Researcher: The target is a FimD/PapC C-terminal domain-containing protein from Morganellaceae, possibly just one domain of it: MKKGYKLLITLKTPDNKEIPLGAKATMGGDTEYLVSNFNTLYFIADKEKGDIRVTWKQDGNMQQCIIRYDITGTLPTNGIYITKLNCQREI

The starting binder is a nanobody: QVQLVESGGGPVEAGGSLRLSCAASGRTSSIYTYAWFRQAPGKEREFLSVLYWRTGSTSIADSVKGRFTMSRDPAKITVYLQMNGLKPEDTAVYYCAADSEYILGPETSSYLFDDWGQGTQVTVSS

Here is the predicted structure of the unmutated complex.
Amino acid sequence: MKKGYKLLITLKTPDNKEIPLGAKATMGGDTEYLVSNFNTLYFIADKEKGDIRVTWKQDGNMQQCIIRYDITGTLPTNGIYITKLNCQREI
Amino acid sequence: QVQLVESGGGPVEAGGSLRLSCAASGRTSSIYTYAWFRQAPGKEREFLSVLYWRTGSTSIADSVKGRFTMSRDPAKITVYLQMNGLKPEDTAVYYCAADSEYILGPETSSYLFDDWGQGTQVTVSS
Repeated sequence: MKKGYKLLITLKTPDNKEIPLGAKATMGGDTEYLVSNFNTLYFIADKEKGDIRVTWKQDGNMQQCIIRYDITGTLPTNGIYITKLNCQREI
Repeated sequence: QVQLVESGGGPVEAGGSLRLSCAASGRTSSIYTYAWFRQAPGKEREFLSVLYWRTGSTSIADSVKGRFTMSRDPAKITVYLQMNGLKPEDTAVYYCAADSEYILGPETSSYLFDDWGQGTQVTVSS
């Protein structure tokens, strides 16, 4: 089984709203990852760059934001790419 | 704890070139990410380029790709923005930003950066 790129992402939003614990993150495949405490997402990506879609329910309505990452030309720390990134809301 | 001082701005004719400098001082050893932004009157700050200090690797916004490049001088703890083919639309205040964390994305939001310079004015005449 081919190993992917291990990302440890701290999610930031412009309004400082926390993304709920258990929000789902995916790049369009069948594998889903969950946002954990402190807006932290551990995500194994198959590409050096791409878009991660984060979704959750709030007050009965589906919410989403997009994380755009690019680790090209950078180095991991102990095999993990540790970063903070904005999670951009879509209209 | 990090001080950033931009220089190299000023008036320039369309088609001309400028090189902006951003000298960092203070606790610079903790900085992983440097970036250039600009802000035209009445507009939000626009991301231009990012540099990851440990590797020197850079990424540049599509809107200025081919005209702007970012580089560094590790001995002076200074980052540069080389601007070629300048247009009146490039008129703005140019800001240097820095952060103690990696921000590993193809574009970067200004609110992610903790440290900012005071800016340098670039004015491109037609």

With each chain numbered sequentially, rather than by an antibody scheme, how does the binder sit?

Modeller: All structures and binding effects here are computed, not measured. The binder's CDR3 lies along target strand residues T83 to N86, with D99 and E101 forming salt bridges to target K84. It also reaches target R68 to I71 and K12 to P14. CDR2 rests on the target's G73 to L75 loop.

Researcher: Binder S57 touches target G73, while Y111 lies against K12, T13, P14 and N86. Do S57Y and Y111Q together strengthen or weaken the complex?

Modeller: They are predicted to strengthen it, and this variant becomes the template. Y57 covers T72 as well as G73, while Q111 keeps only a hydrogen bond to N86. The larger ring may outweigh that loss, but neither change is tested alone.

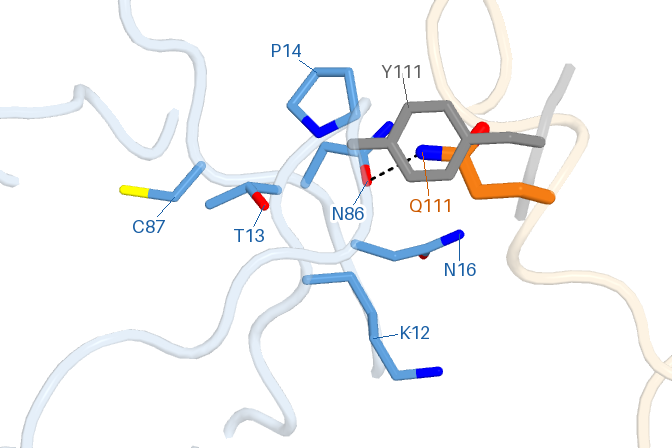
Y111Q near target K12, P14 and N86, with the old side chain gray, the new one orange and the target blue. Throughout, dashed lines are the polar contacts of just the one model drawn; a bond that most other predictions lack is treated as absent in the text.

Researcher: Binder T55 hydrogen-bonds to the target's G73 backbone and touches L75. Does T55A leave binding unchanged?

Modeller: No, predicted binding falls sharply, with no reliable placement of the binder. Alanine lacks threonine's hydroxyl and branching, which probably anchor CDR2.

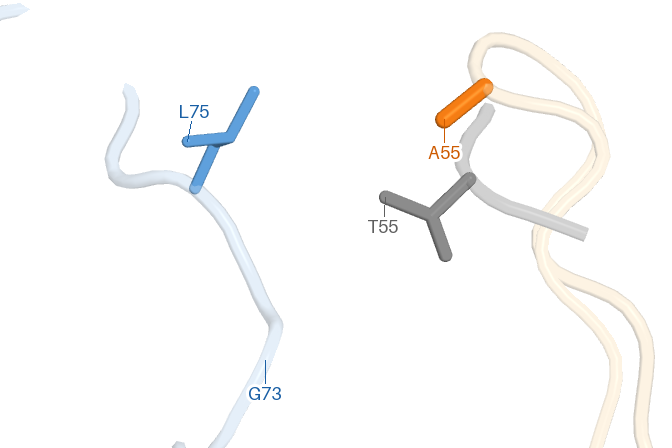
T55A beside target G73 and L75.

Researcher: Binder Y52 rests on target G73 and T74, and L112 on K12, K84 and L85. Does Y52R with L112Y favour or disfavour binding?

Modeller: The pair strongly disfavours it in the prediction, and no dependable pose emerges. Either the added charge or the added bulk could be responsible.

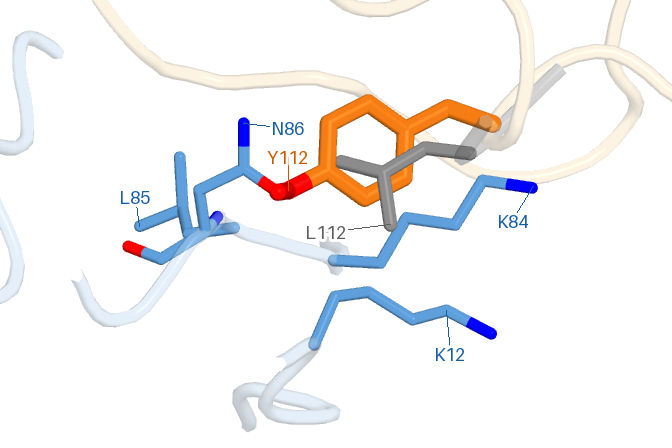
L112Y among target K12, K84, L85 and N86.

Researcher: Binder Y102 touches target T74 and hydrogen-bonds to the L75 and K84 backbones. Which way does Y102F, with Y52W at the G73 and T74 contact, shift affinity?

Modeller: Steeply downward, by prediction, again without a trustworthy pose. Tryptophan may crowd the loop, and phenylalanine lacks a hydroxyl, but their effects cannot be separated.

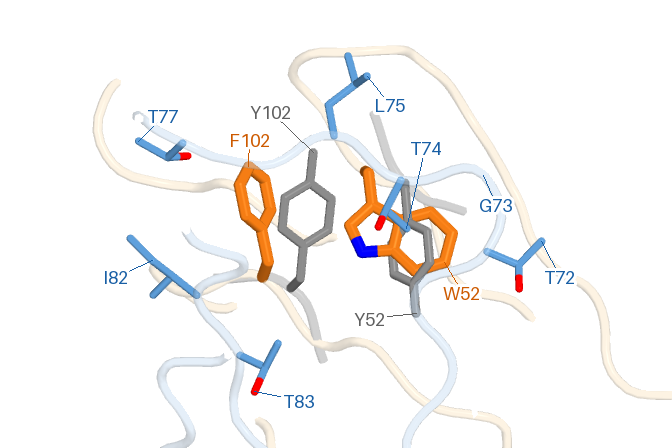
Y102F and Y52W around target G73, T74, L75 and T83.

Researcher: In CDR3, the T108 backbone hydrogen-bonds to target N86. Does T108R make a better or worse binder?

Modeller: A better one, as modelled, so it is carried forward. R108 has no lasting target contact, but binder L104, G105 and P106 gain contacts with I71, D70 and R68 respectively. The benefit may come indirectly, through CDR3's shape.

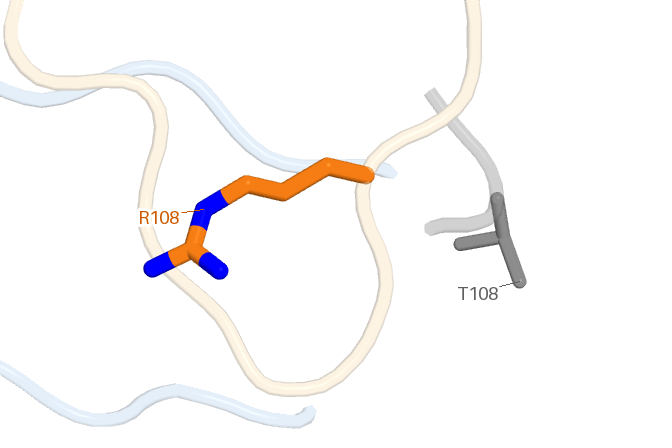
T108R, with the old binder laid onto the new pose and no target residue close enough to draw.

Researcher: Binder Y57 covers target T72 and G73, and G105 pairs backbone to backbone with D70. Do Y57S and G105N strengthen or weaken the complex?

Modeller: They are expected to weaken it greatly, and the pose becomes uncertain. Serine offers less surface, and the turn at 105 may need glycine's flexibility.

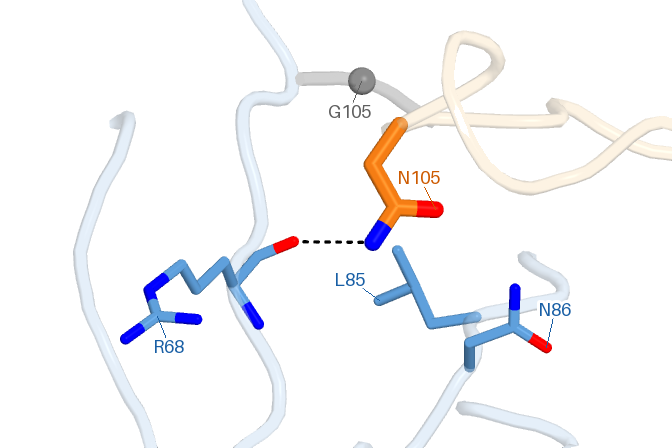
G105N near target R68, L85 and N86.

Researcher: Binder E101 hydrogen-bonds to target T10 and touches T83 and K84, while Q111 bonds to N86. Do E101V and Q111F leave binding unchanged?

Modeller: No, computed binding goes up, giving a new template. V101 lies against I82, T83 and K84, and F111 against K12, T13, P14 and N86. Both trade a hydrogen bond for broader nonpolar contact, which plausibly suits these surfaces.

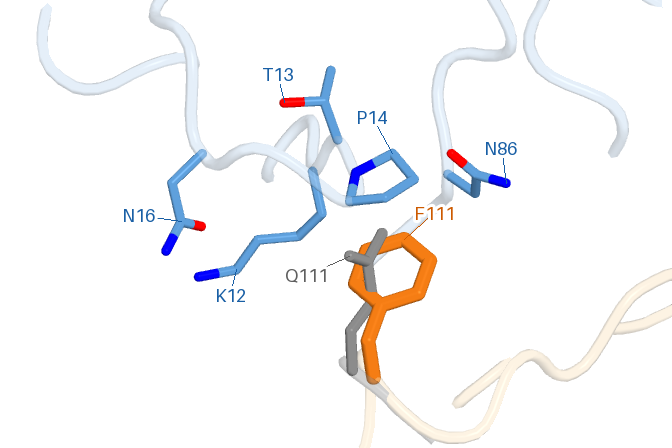
Q111F beside target K12, T13, P14 and N86.

Researcher: In CDR1, Y32 now hydrogen-bonds to target T77, and Y52 still rests on G73 and T74. Do Y32K and Y52I favour or disfavour binding?

Modeller: They heavily disfavour predicted binding. K32 finds no stable partner, and I52 touches only T74. A flat ring may cover this loop better than a branched chain.

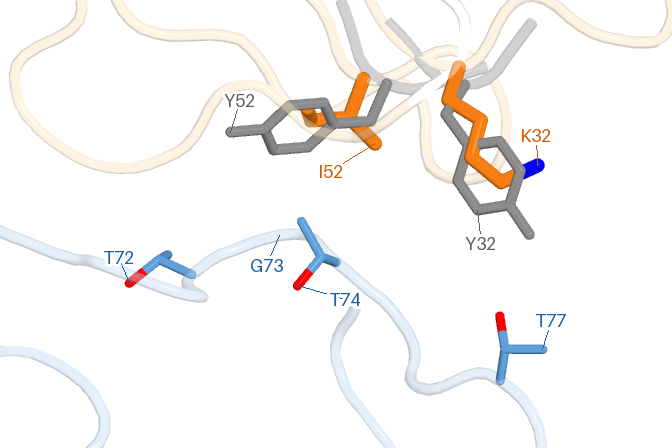
Y52I and Y32K near target G73, T74 and T77.

Researcher: Binder Y102 touches target T74 and hydrogen-bonds to L75, I82, T83 and K84. Where does affinity go with Y102I, plus Y52E at the G73 and T74 contact?

Modeller: It likely drops a long way. E52 only grazes the loop, and I102 loses the bonds to L75 and K84. Glutamate seems a poor match for this uncharged patch, though isoleucine may share the blame.

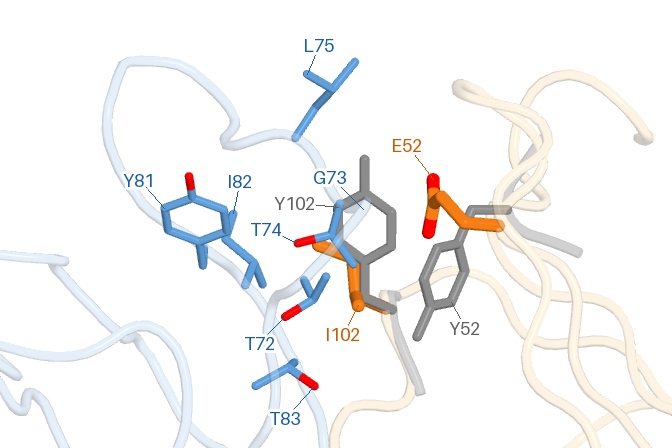
Y102I and Y52E around target G73, T74, I82 and T83.

Researcher: Binder V101 lies on target I82 to K84, next to Y102 and its bonds to that strand. Do V101N and Y102E make a better or worse binder?

Modeller: Neither; the prediction stays comparable and the template stands. N101 touches only K84, but E102 hydrogen-bonds to T74 and keeps backbone bonds to T83 and K84. New bonds from binder R54 to T74 and L75 may offset the lost packing.

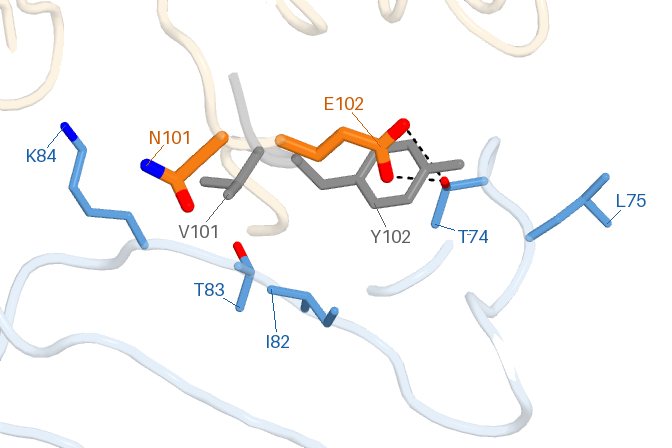
Y102E and V101N beside target T74, I82, T83 and K84.

Researcher: Binder P106 sits on target R68 and Y69, while L112 touches K12 and N86 and bonds to K84 through its backbone. Do P106W and L112E strengthen or weaken the complex?

Modeller: They weaken the modelled complex considerably. W106 trades Y69 for K49, and E112 bonds to N86 instead of K84. Losing proline's rigidity or leucine's nonpolar surface may unsettle CDR3.

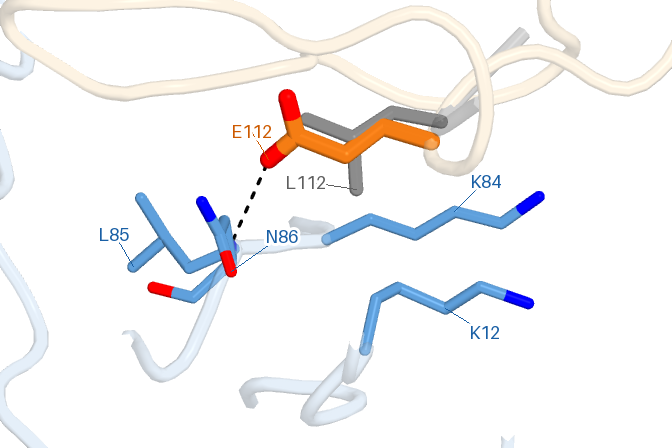
L112E near target K12, K84 and N86.

Researcher: Binder D99 forms a salt bridge with target K84, which the L112 backbone also holds. Do D99Q and L112Q leave binding unchanged?

Modeller: No, expected binding plunges, and the binder has no convincing placement. Neutral glutamine cannot form that salt bridge, a plausible cause alongside the loss of leucine.

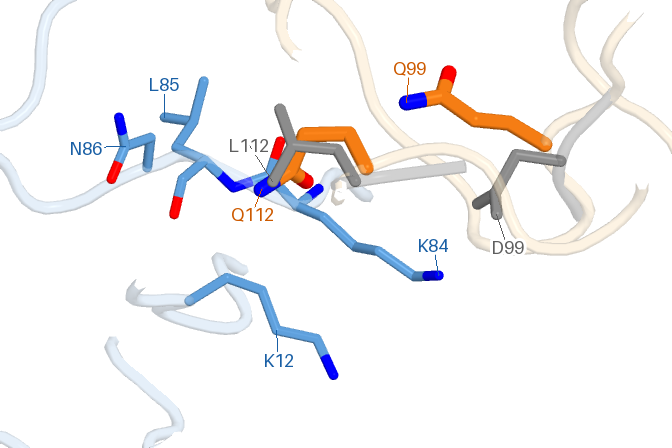
L112Q and D99Q near target K12, K84 and N86, with the variant laid onto the earlier design's pose.

Researcher: Binder Y57 covers target T72 and G73, and F111 covers K12 to P14 and N86. Do Y57S and F111Y, both starting residues, favour or disfavour binding?

Modeller: They disfavour it in the model. Y111 keeps those contacts and adds a bond to N86, whereas S57 loses T72. That suggests position 57 is the cause, without isolating it.

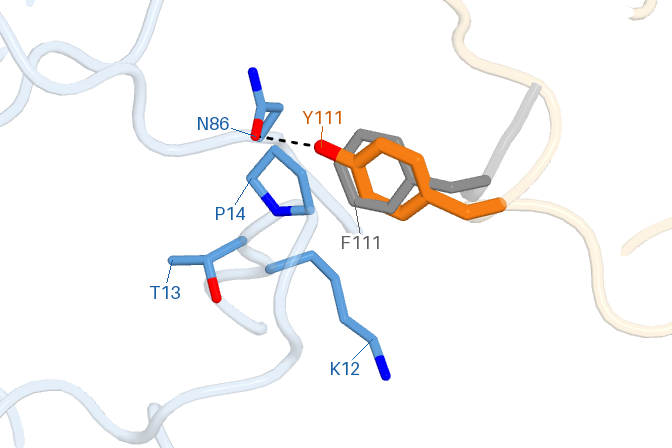
F111Y beside target K12, T13, P14 and N86.

Researcher: Binder Y32 bonds to target T77, and Y102 to L75 and the I82 to K84 strand. In which direction do Y32L and Y102L move affinity?

Modeller: Affinity is predicted to rise, and this becomes the template. L32 hardly reaches T77. L102 gives up the L75 bond but keeps the strand bonds and packs against T74 and Y81, so nonpolar fit there may explain the gain.

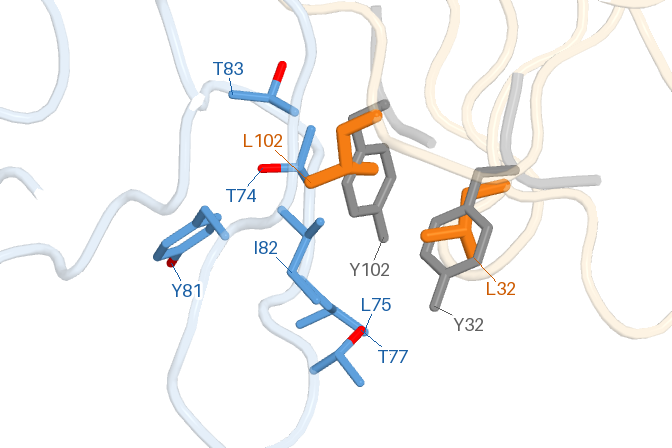
Y102L and Y32L around target T74, T77 and Y81.

Researcher: From those contacts at target T77, T74 and Y81, do L32S and L102H make a better or worse binder?

Modeller: A worse one, computationally. S32 has no persistent contact, and H102 loses Y81 and the backbone pairing with I82 and K84. Histidine may seat the strand less well.

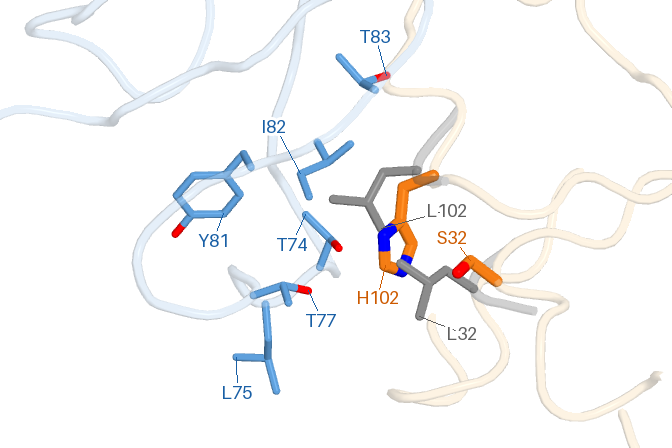
L102H and L32S around target T74, T77, Y81 and I82.

Researcher: Binder S109 just brushes target N86, while L112 touches K12 and bonds to K84. Do S109G and L112G strengthen or weaken the complex?

Modeller: The prediction is much weaker. G109 still brushes N86, and G112 keeps the backbone bond but loses K12. Two glycines may also make CDR3 too floppy.

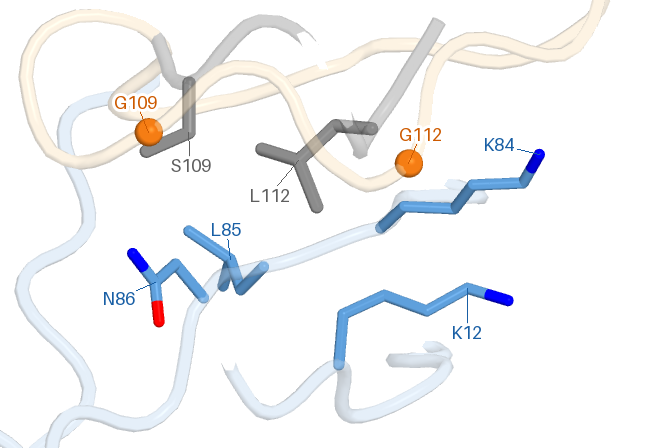
L112G and S109G near target K12, K84 and N86.

Researcher: Binder T55 bonds to target G73 and packs along G73 to L75, while F111 spans K12 to P14 and N86. Do T55W and F111M leave binding unchanged?

Modeller: No, modelled binding declines steeply. W55 retains only L75, and M111 loses N86. Tryptophan probably cannot tuck against the loop as threonine does.

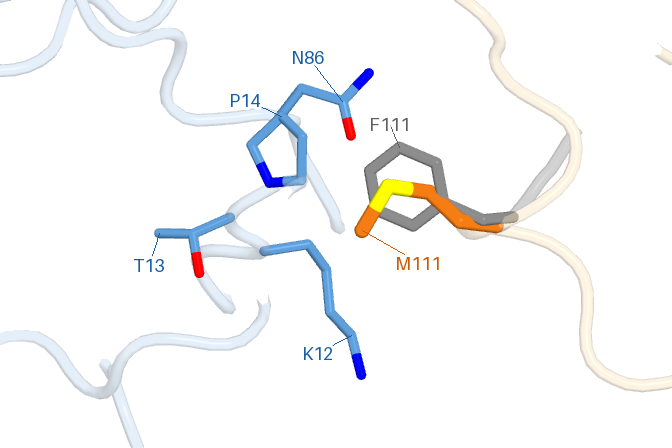
F111M beside target K12, T13, P14 and N86.

Researcher: Binder L102 touches target T74 and Y81, and G105 pairs with the D70 backbone. Do L102I and G105R favour or disfavour binding?

Modeller: They are computed to disfavour it strongly. I102 loses Y81. R105 reaches R68, Y69, D70 and L85, but the D70 backbone bond disappears and binder P106 leaves R68 and Y69. Arginine may distort the turn.

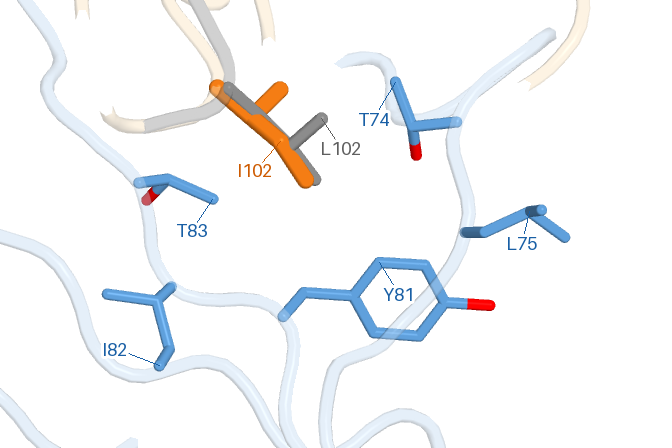
L102I near target T74, Y81 and T83.

Researcher: Binder I103 rests on target K84, and T55 on G73 to L75. Which way do T55N and I103L shift affinity?

Modeller: Far downward, according to the prediction. L103 still touches K84, and N55 keeps the G73 hydrogen bond but packs only against L75. Threonine's shape may matter as well as its bond, although I103L could contribute.

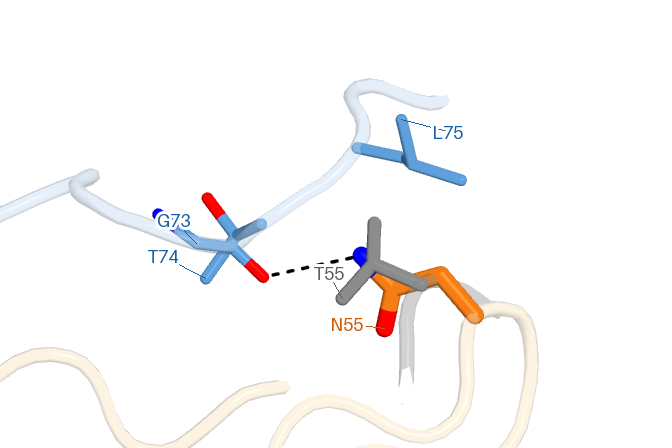
T55N beside target G73, T74 and L75.

Researcher: Which design comes out best overall?

Modeller: The template carrying Y32L, S57Y, E101V, Y102L, T108R and Y111F. It is predicted to bind far better than the start, with a confidently modelled interface.

Its sequence is: QVQLVESGGGPVEAGGSLRLSCAASGRTSSILTYAWFRQAPGKEREFLSVLYWRTGYTSIADSVKGRFTMSRDPAKITVYLQMNGLKPEDTAVYYCAADSVLILGPERSSFLFDDWGQGTQVTVSS

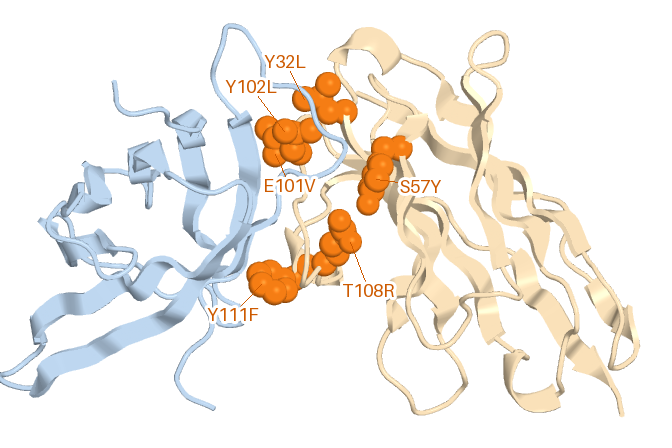
The final complex, with the target pale blue, the binder pale orange and side chains that differ from the start as orange spheres.

Researcher: What does this target want from a binder?

Modeller: The predictions favour a CDR3 that pairs backbone to backbone with target I82 and K84 through position 102, and with D70 through G105. They favour acidic D99 and D114 beside target K84, nonpolar V101 and L102 along the strand, an aromatic 111 over P14, and L112 against K12. R108 appears to help indirectly. In CDR2, they favour Y52, Y57 and the small, branched, hydrogen-bonding T55 on the target's T72 to L75 loop.

They argue against replacing T55, Y52, G105 or L112, though only T55 has a change tested alone. Positions 101 and 102 are more forgiving, since a polar pair there gives comparable predicted binding with the backbone bonds to T83 and K84 intact.